# Side-chain changes in a minibinder against endoribonuclease YbeY

The target, YbeY from Actinomycetota: MREAARASLTAVGLADGHLAIALVEEERMRDLNATHRGVDRPTDVLSFPIDGAQPSAGPRELGDVVICPEHTADLEEAVVHGVLHLCGHDHERDDGEMLSLQRRVLRELRA

The starting 80-residue minibinder: QEVEYIHFGPPEPIVIPLKRKKEILFLVGPHVLVWLQPDPEDPSKQLVGVNVRYFEDGKHKVRTRTYPEEELPEVIARYQ

Folding the sequences together gives this model.
Amino acid sequence: MREAARASLTAVGLADGHLAIALVEEERMRDLNATHRGVDRPTDVLSFPIDGAQPSAGPRELGDVVICPEHTADLEEAVVHGVLHLCGHDHERDDGEMLSLQRRVLRELRA
Amino acid sequence: QEVEYIHFGPPEPIVIPLKRKKEILFLVGPHVLVWLQPDPEDPSKQLVGVNVRYFEDGKHKVRTRTYPEEELPEVIARYQ
Repeated sequence: MREAARASLTAVGLADGHLAIALVEEERMRDLNATHRGVDRPTDVLSFPIDGAQPSAGPRELGDVVICPEHTADLEEAVVHGVLHLCGHDHERDDGEMLSLQRRVLRELRA
Repeated sequence: QEVEYIHFGPPEPIVIPLKRKKEILFLVGPHVLVWLQPDPEDPSKQLVGVNVRYFEDGKHKVRTRTYPEEELPEVIARYQ
């Protein structure tokens, strides 16, 4: 998980930051998704950004990535996806930039 | 539930998992960051920085505080 996170930060031009990655069971993910998204079912990844790519006086608090392995086929991809979201990317609101970047990062990790 | 704390670049924090408190329903892996930074008023001295994560108004937030350098042991002990 650390190498995937580092590669994601490098791809967005960041060299610093703090994040937590939590692996949770289906029931916990369902509760989180209901609380934060209003959807009463599990999902594969949730991201909770704090500082994003903005500078800070102390450690850059990127936020939390929460992954449900039971709903995730590719853990490395889930980590990259989640970290890009912490950095301010949103594939639902862009022109495919985030998903293209995600594919490049995964290709480089696996080379 | 497994939580991995990942940090890149300076300042290097101490990560203190909040094991003494019940997990808050809305937070996942609650923890405190503690670090040292230069005192902007006196660069020959350092301050202890502390970040505490919390959930408020539907958002994950961080509260930051600073303390004199000599309080580092007490700050660490407070959260352990």

The binder's first strand paired with the target's backbone from G17 to L23 and laid side chains against the helix carrying target R2, A5, R6 and L9. Binder loop residues 25–29 sat near target R28, L32 and V66, while later strands covered target F48, I50 and the loop around P59 and E61.

All structures were computed, and every judgment about binding came from a prediction rather than a measurement. Each variant was made from, and compared with, the best design at that point, called the parent sequence.

## The paired strand and its surroundings

F8Y with F26L gave a poorer predicted binder. Binder F8 had rested against target R2, A5, R6 and L9, and of these tyrosine kept only R6 and L9. In the loop, leucine lost the contact that F26 had made with target T35. Either loss could have been responsible.

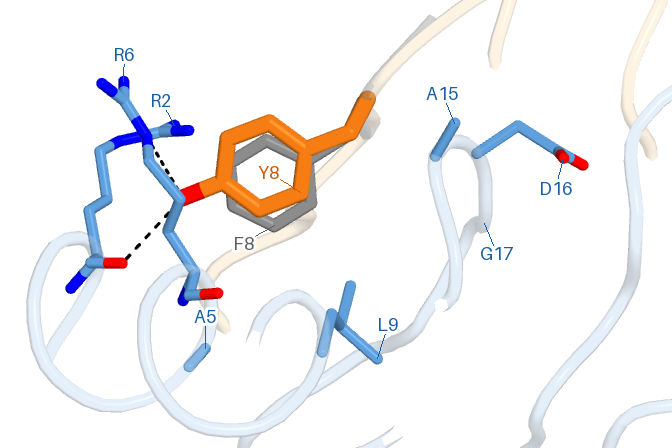
Binder change F8Y beside target R2, A5, R6 and L9, with the old side chain in gray, the new one in orange and target residues in blue. Here and below, any dashes link polar atoms that lie close in one sampled model; the description keeps to bonds found in a majority of the models.

E4Y with V28P made a better predicted binder, and both changes entered the parent sequence. Tyrosine kept the backbone hydrogen bond to target I21 and the contact with M1, and also reached L23. Proline stayed against target V66 but left L32. It may have stiffened the loop, though the two effects were not separated.

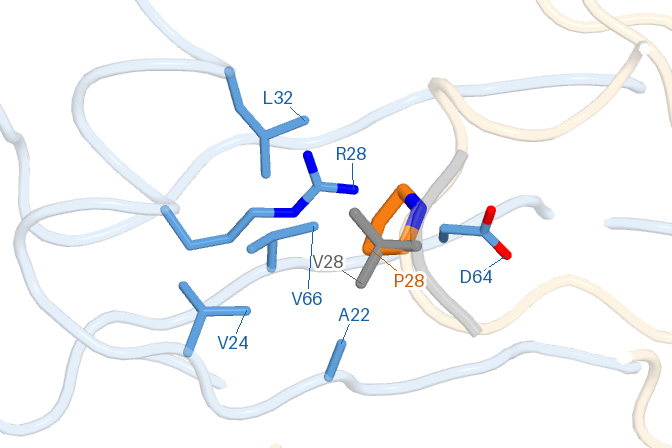
Binder change V28P near target R28, L32 and V66.

The variant carrying F8M and L33F was a far poorer predicted binder. Methionine touched target A15 but gave up R2 and A5. Binder L33 had fitted among target H18, P59 and E61, whereas phenylalanine met only P59. Both replacements were hydrophobic, which suggested that shape mattered as well.

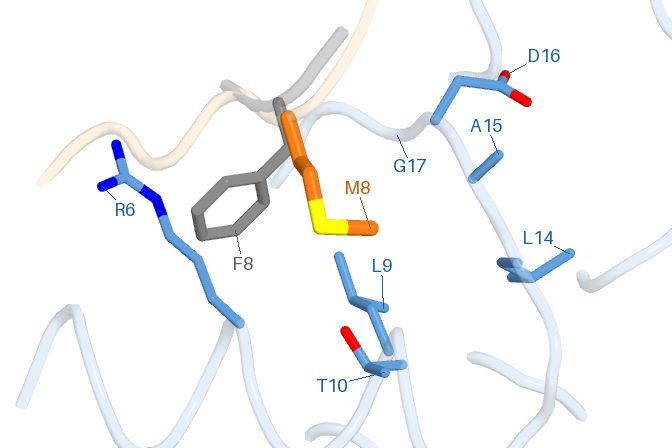
Binder change F8M near target R6, L9 and A15.

I6F and V62R together left predicted binding about the same. Phenylalanine kept the packing against target R2, L19 and I21 and added M1. Arginine lost contact with target E61 but formed a salt bridge to D51 and hydrogen bonds to S56 and A57. The cost of stripping water from those polar groups may have offset the gain, and neither change was kept.

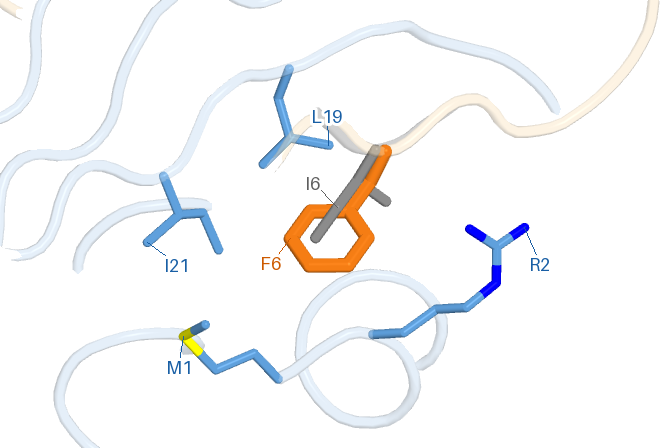
Binder change I6F among target M1, R2, L19 and I21.

## The central loop and neighboring strands

Combining G29I with V34I produced a better predicted binder, which became the parent sequence. Glycine had made no lasting contact, but isoleucine covered target A20, I21, A22 and D64, and its backbone hydrogen-bonded to D64. Small alanines plausibly left room for a branched hydrophobic group. Binder position 34 had no persistent target contact before or after, so G29I was the likelier contributor, although an effect of V34I on the fold remained possible.

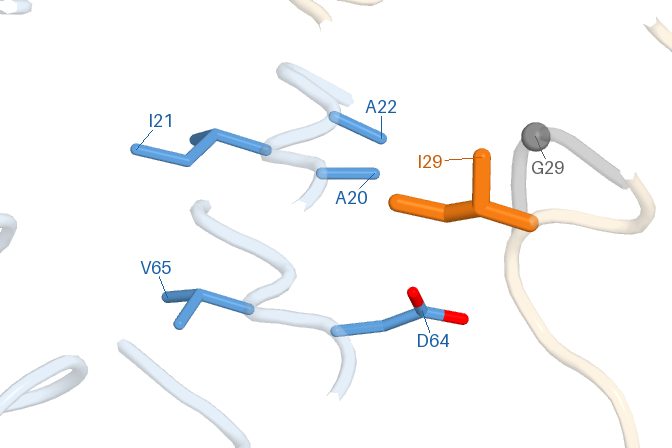
Binder change G29I beside target A20, I21, A22 and D64.

Q37W alone yielded a poorer predicted binder. Glutamine had only grazed target A57 and G58, and tryptophan settled against A57. The contacts did not explain the decline.

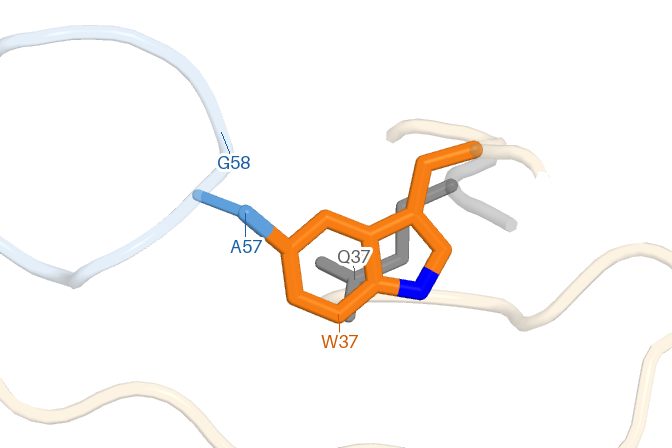
Binder change Q37W beside target A57 and G58.

With H7F and K59H, predicted binding was essentially unchanged, and the parent sequence stood. Binder position 7 kept its backbone hydrogen bond to target R2 while its packing moved from target P59 to H18. At binder position 59, histidine replaced a salt bridge to target D51 with a hydrogen bond, so the acid still had a polar partner.

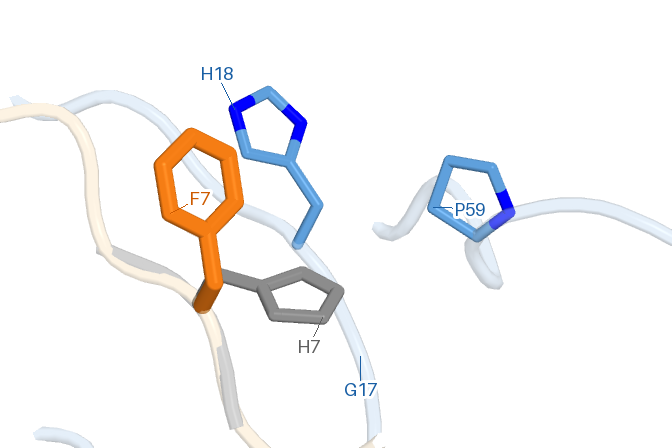
Binder change H7F near target G17, H18 and P59.

Y4E with R20N was a comparable predicted binder and was not carried forward. Restoring glutamate gave up the packing on target L23 but preserved the strand pairing, while asparagine removed a positive charge near target R28. Either both effects were small or they canceled.

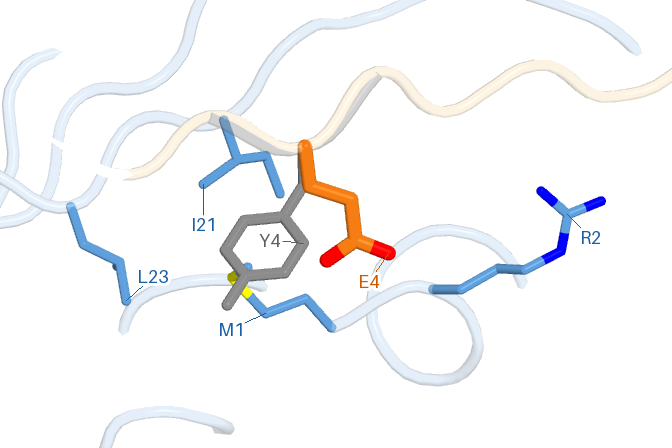
Binder change Y4E near target M1, I21 and L23.

V62S also made little difference to predicted binding, so valine stayed. Serine still touched target I50, suggesting that this contact did not require a hydrophobic side chain.

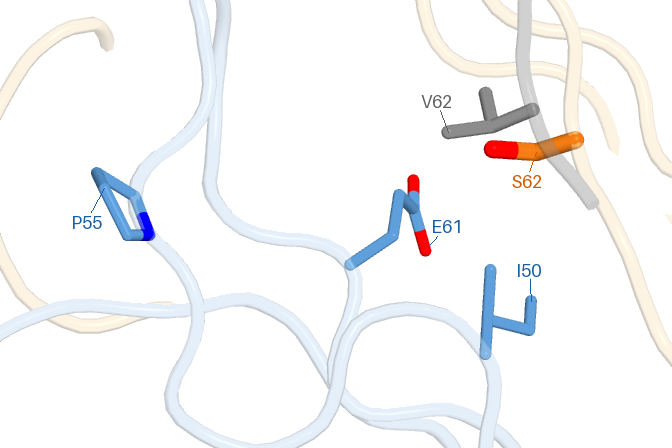
Binder change V62S near target I50, P55 and E61.

Pairing F26I with I29F resulted in a poorer predicted binder. Binder position 26 exchanged packing on target T35 for a backbone hydrogen bond to H36. The ring at binder position 29 reached target V66 but lost I21 and the hydrogen bond to D64. It may have fitted less snugly than isoleucine, though either change could have been at fault.

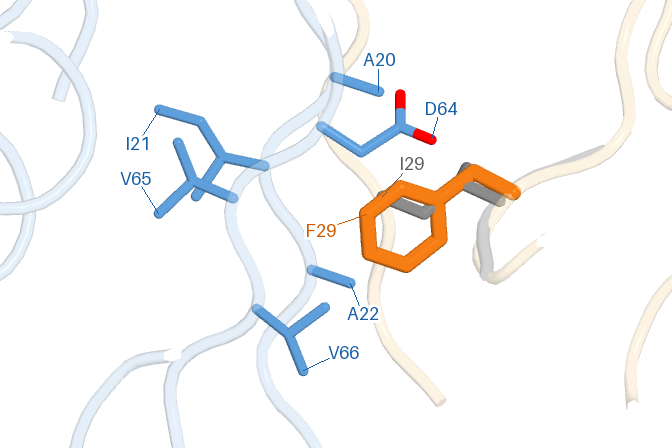
Binder change I29F beside target A20, A22, D64 and V66.

R20A with P28Y was likewise a poorer predicted binder. In this parent sequence, P28 nestled among target L32, F48, D64 and V66, and tyrosine retained only D64. Alanine removed the like charge near target R28, as asparagine had done without an evident penalty, so the lost proline packing seemed the more probable cause.

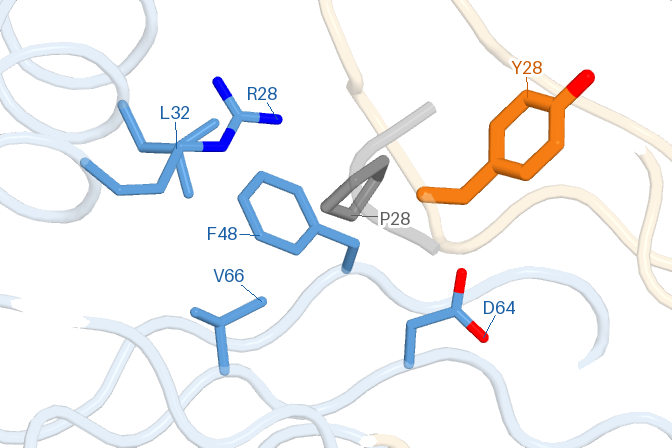
Binder change P28Y among target L32, F48, D64 and V66.

## Along the target's helices

I6D on its own made a poorer predicted binder. Isoleucine had lain between the target's helix and strand, against R2, A5, L19 and I21. Aspartate formed salt bridges with target R2 and R6 but lost A5 and I21. Charge pairing apparently could not repay the loss of hydrophobic packing here.

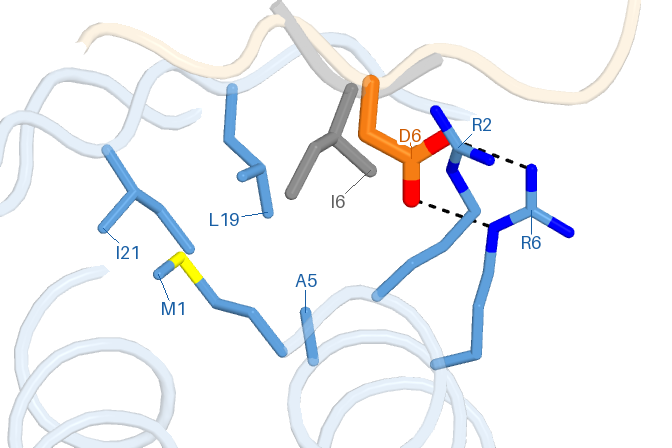
Binder change I6D among target R2, A5, R6, L19 and I21.

The single change F26Y gave a better predicted binder and joined the parent sequence. Packing on target T35 gave way to a backbone hydrogen bond with H36. The backbones of binder L25 and L27 also bonded to target R28, and binder I29 reached target V66. The H36 bond had appeared in earlier variants that brought no gain, so a better seating of the whole loop was the more plausible explanation.

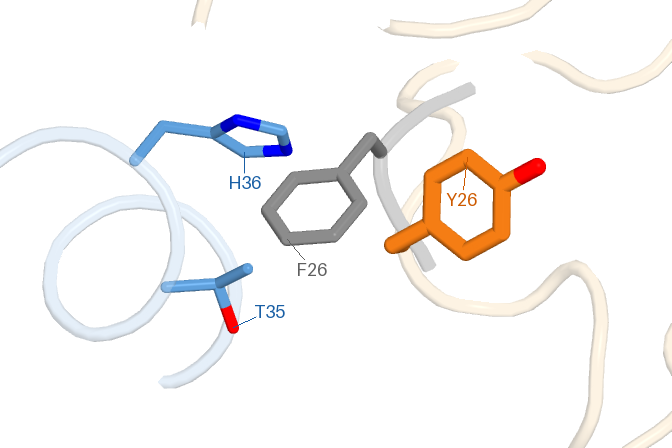
Binder change F26Y beside target T35 and H36.

H7L plus F8Q produced a poorer predicted binder. Leucine touched target H18 but lost the backbone bond to R2 and the contact with P59. Glutamine hydrogen-bonded to target R6 but surrendered the phenyl ring's packing along the helix. Every replacement of binder F8 thus accompanied a decline, although each came with a second change.

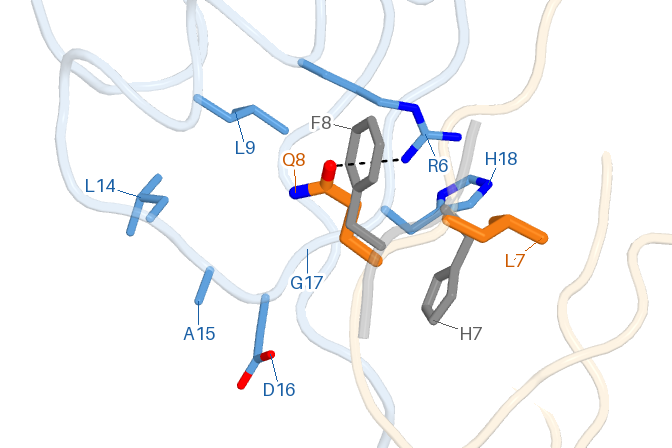
Binder changes F8Q and H7L near target R6, L9, G17 and H18.

## The target's sheet face and adjoining loop

P28T with I29H was a far poorer predicted binder. Threonine kept target F48 and touched D64, but lost L32 and the backbone bond to R28. Histidine held on to only A20 and D64 of the target patch that isoleucine had covered. Adjacent polar replacements probably suited this largely hydrophobic surface badly.

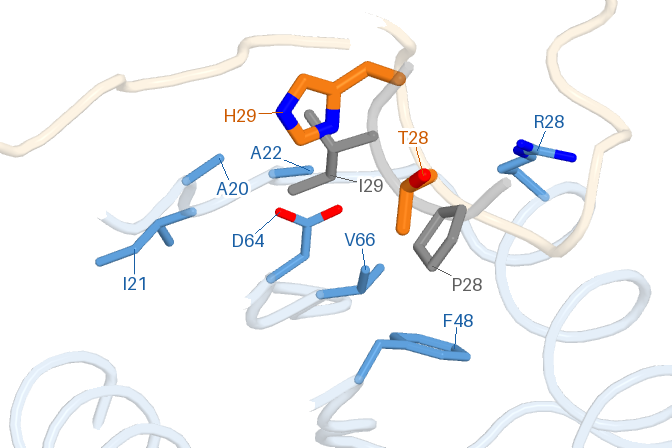
Binder changes I29H and P28T near target A20, A22, R28, F48 and D64.

By itself, I29E gave a poorer predicted binder. The backbone hydrogen bond to target D64 survived, but all the packing at this position vanished, and a negative charge now sat near that aspartate. This was the most direct evidence that the isoleucine side chain mattered.

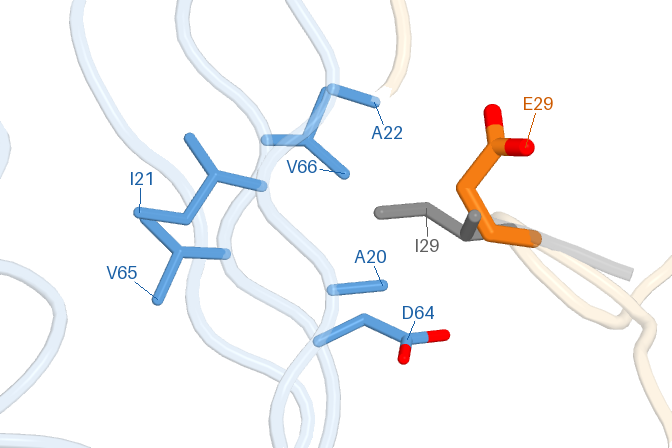
Binder change I29E beside target A20, A22, D64 and V66.

E2M and V62A together made a poorer predicted binder. Methionine preserved the backbone pairing with target L23 but no longer packed against it. Alanine kept target I50 while losing Q54 and E61, and nearby binder K59 and H60 lost contacts with target D51. Since serine had been tolerated at binder position 62, small size alone was not a convincing explanation.

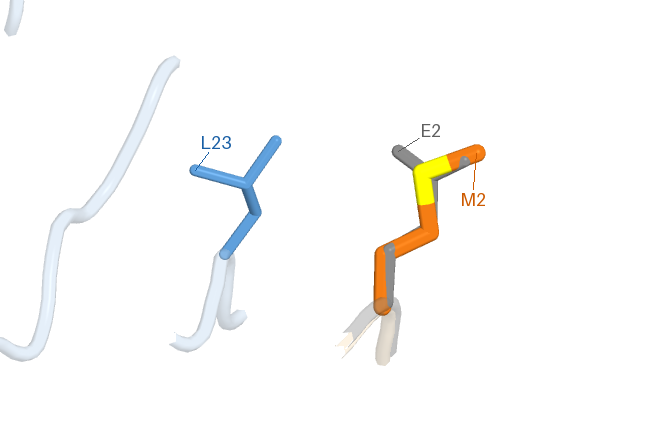
Binder change E2M beside target L23.

The combination of H7Q and L33K was a far poorer predicted binder. Glutamine retained the backbone bond to target R2 and shifted from P59 to H18, much as phenylalanine had done without apparent harm. Lysine gained a salt bridge to target E61 but abandoned H18 and P59. That pointed toward the loss of leucine's packing, without isolating it.

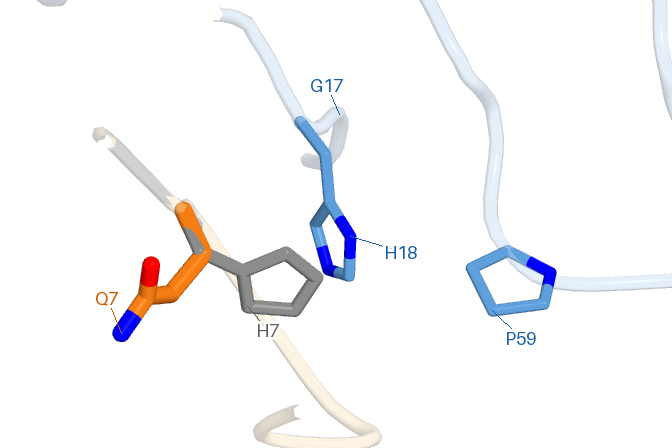
Binder change H7Q near target G17, H18 and P59.

H7N with K61F was about as good a predicted binder as the parent sequence and was not adopted. Asparagine kept the backbone bond to target R2 and traded P59 for packing and a hydrogen bond with H18. Binder position 61 only brushed target I50 and D51 with either side chain.

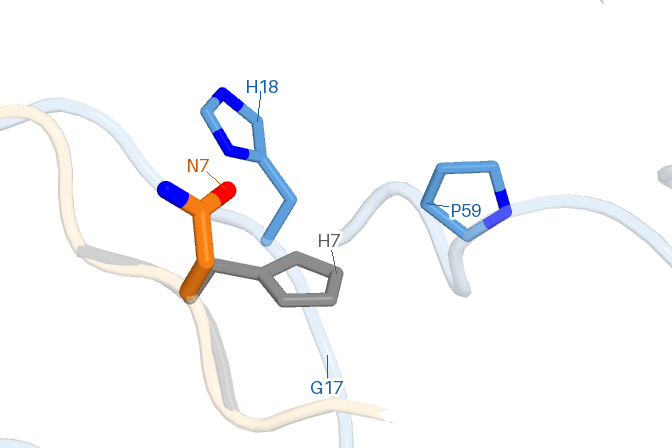
Binder change H7N near target G17, H18 and P59.

## The whole interface

The best design carried E4Y, F26Y, V28P, G29I and V34I. It was a far better predicted binder than the starting design, and its interface was modeled with confidence.

Its sequence: QEVYYIHFGPPEPIVIPLKRKKEILYLPIPHVLIWLQPDPEDPSKQLVGVNVRYFEDGKHKVRTRTYPEEELPEVIARYQ

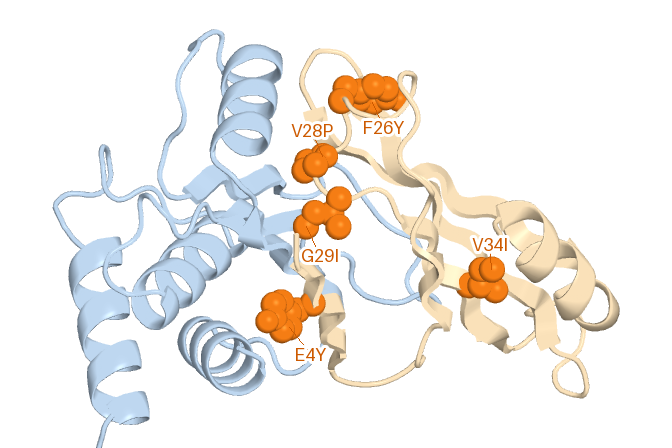
The final complex, with the target in pale blue, the binder in pale orange and side chains that differ from the start as orange spheres.

The predictions favored a binder strand paired with target G17–L23, with hydrophobic side chains facing the adjacent helix. That meant isoleucine or perhaps phenylalanine at binder position 6 and, judging from paired changes, phenylalanine at 8. In the binder's loop, they favored tyrosine at 26, proline at 28 against target L32 and F48, and isoleucine at 29 over target A20, A22 and V66. Leucine appeared to suit binder position 33, between target H18, P59 and E61. Binder positions 4, 7, 20, 59, 61 and 62 each accepted at least one alternative.

The changes to avoid were acids at binder positions 6 and 29, tryptophan at 37 and, less certainly, aromatic or polar replacements at 28, 29 and 33. Where a new salt bridge or hydrogen bond displaced close hydrophobic packing at binder positions 6, 8 or 33, the predictions favored the design that kept the packing.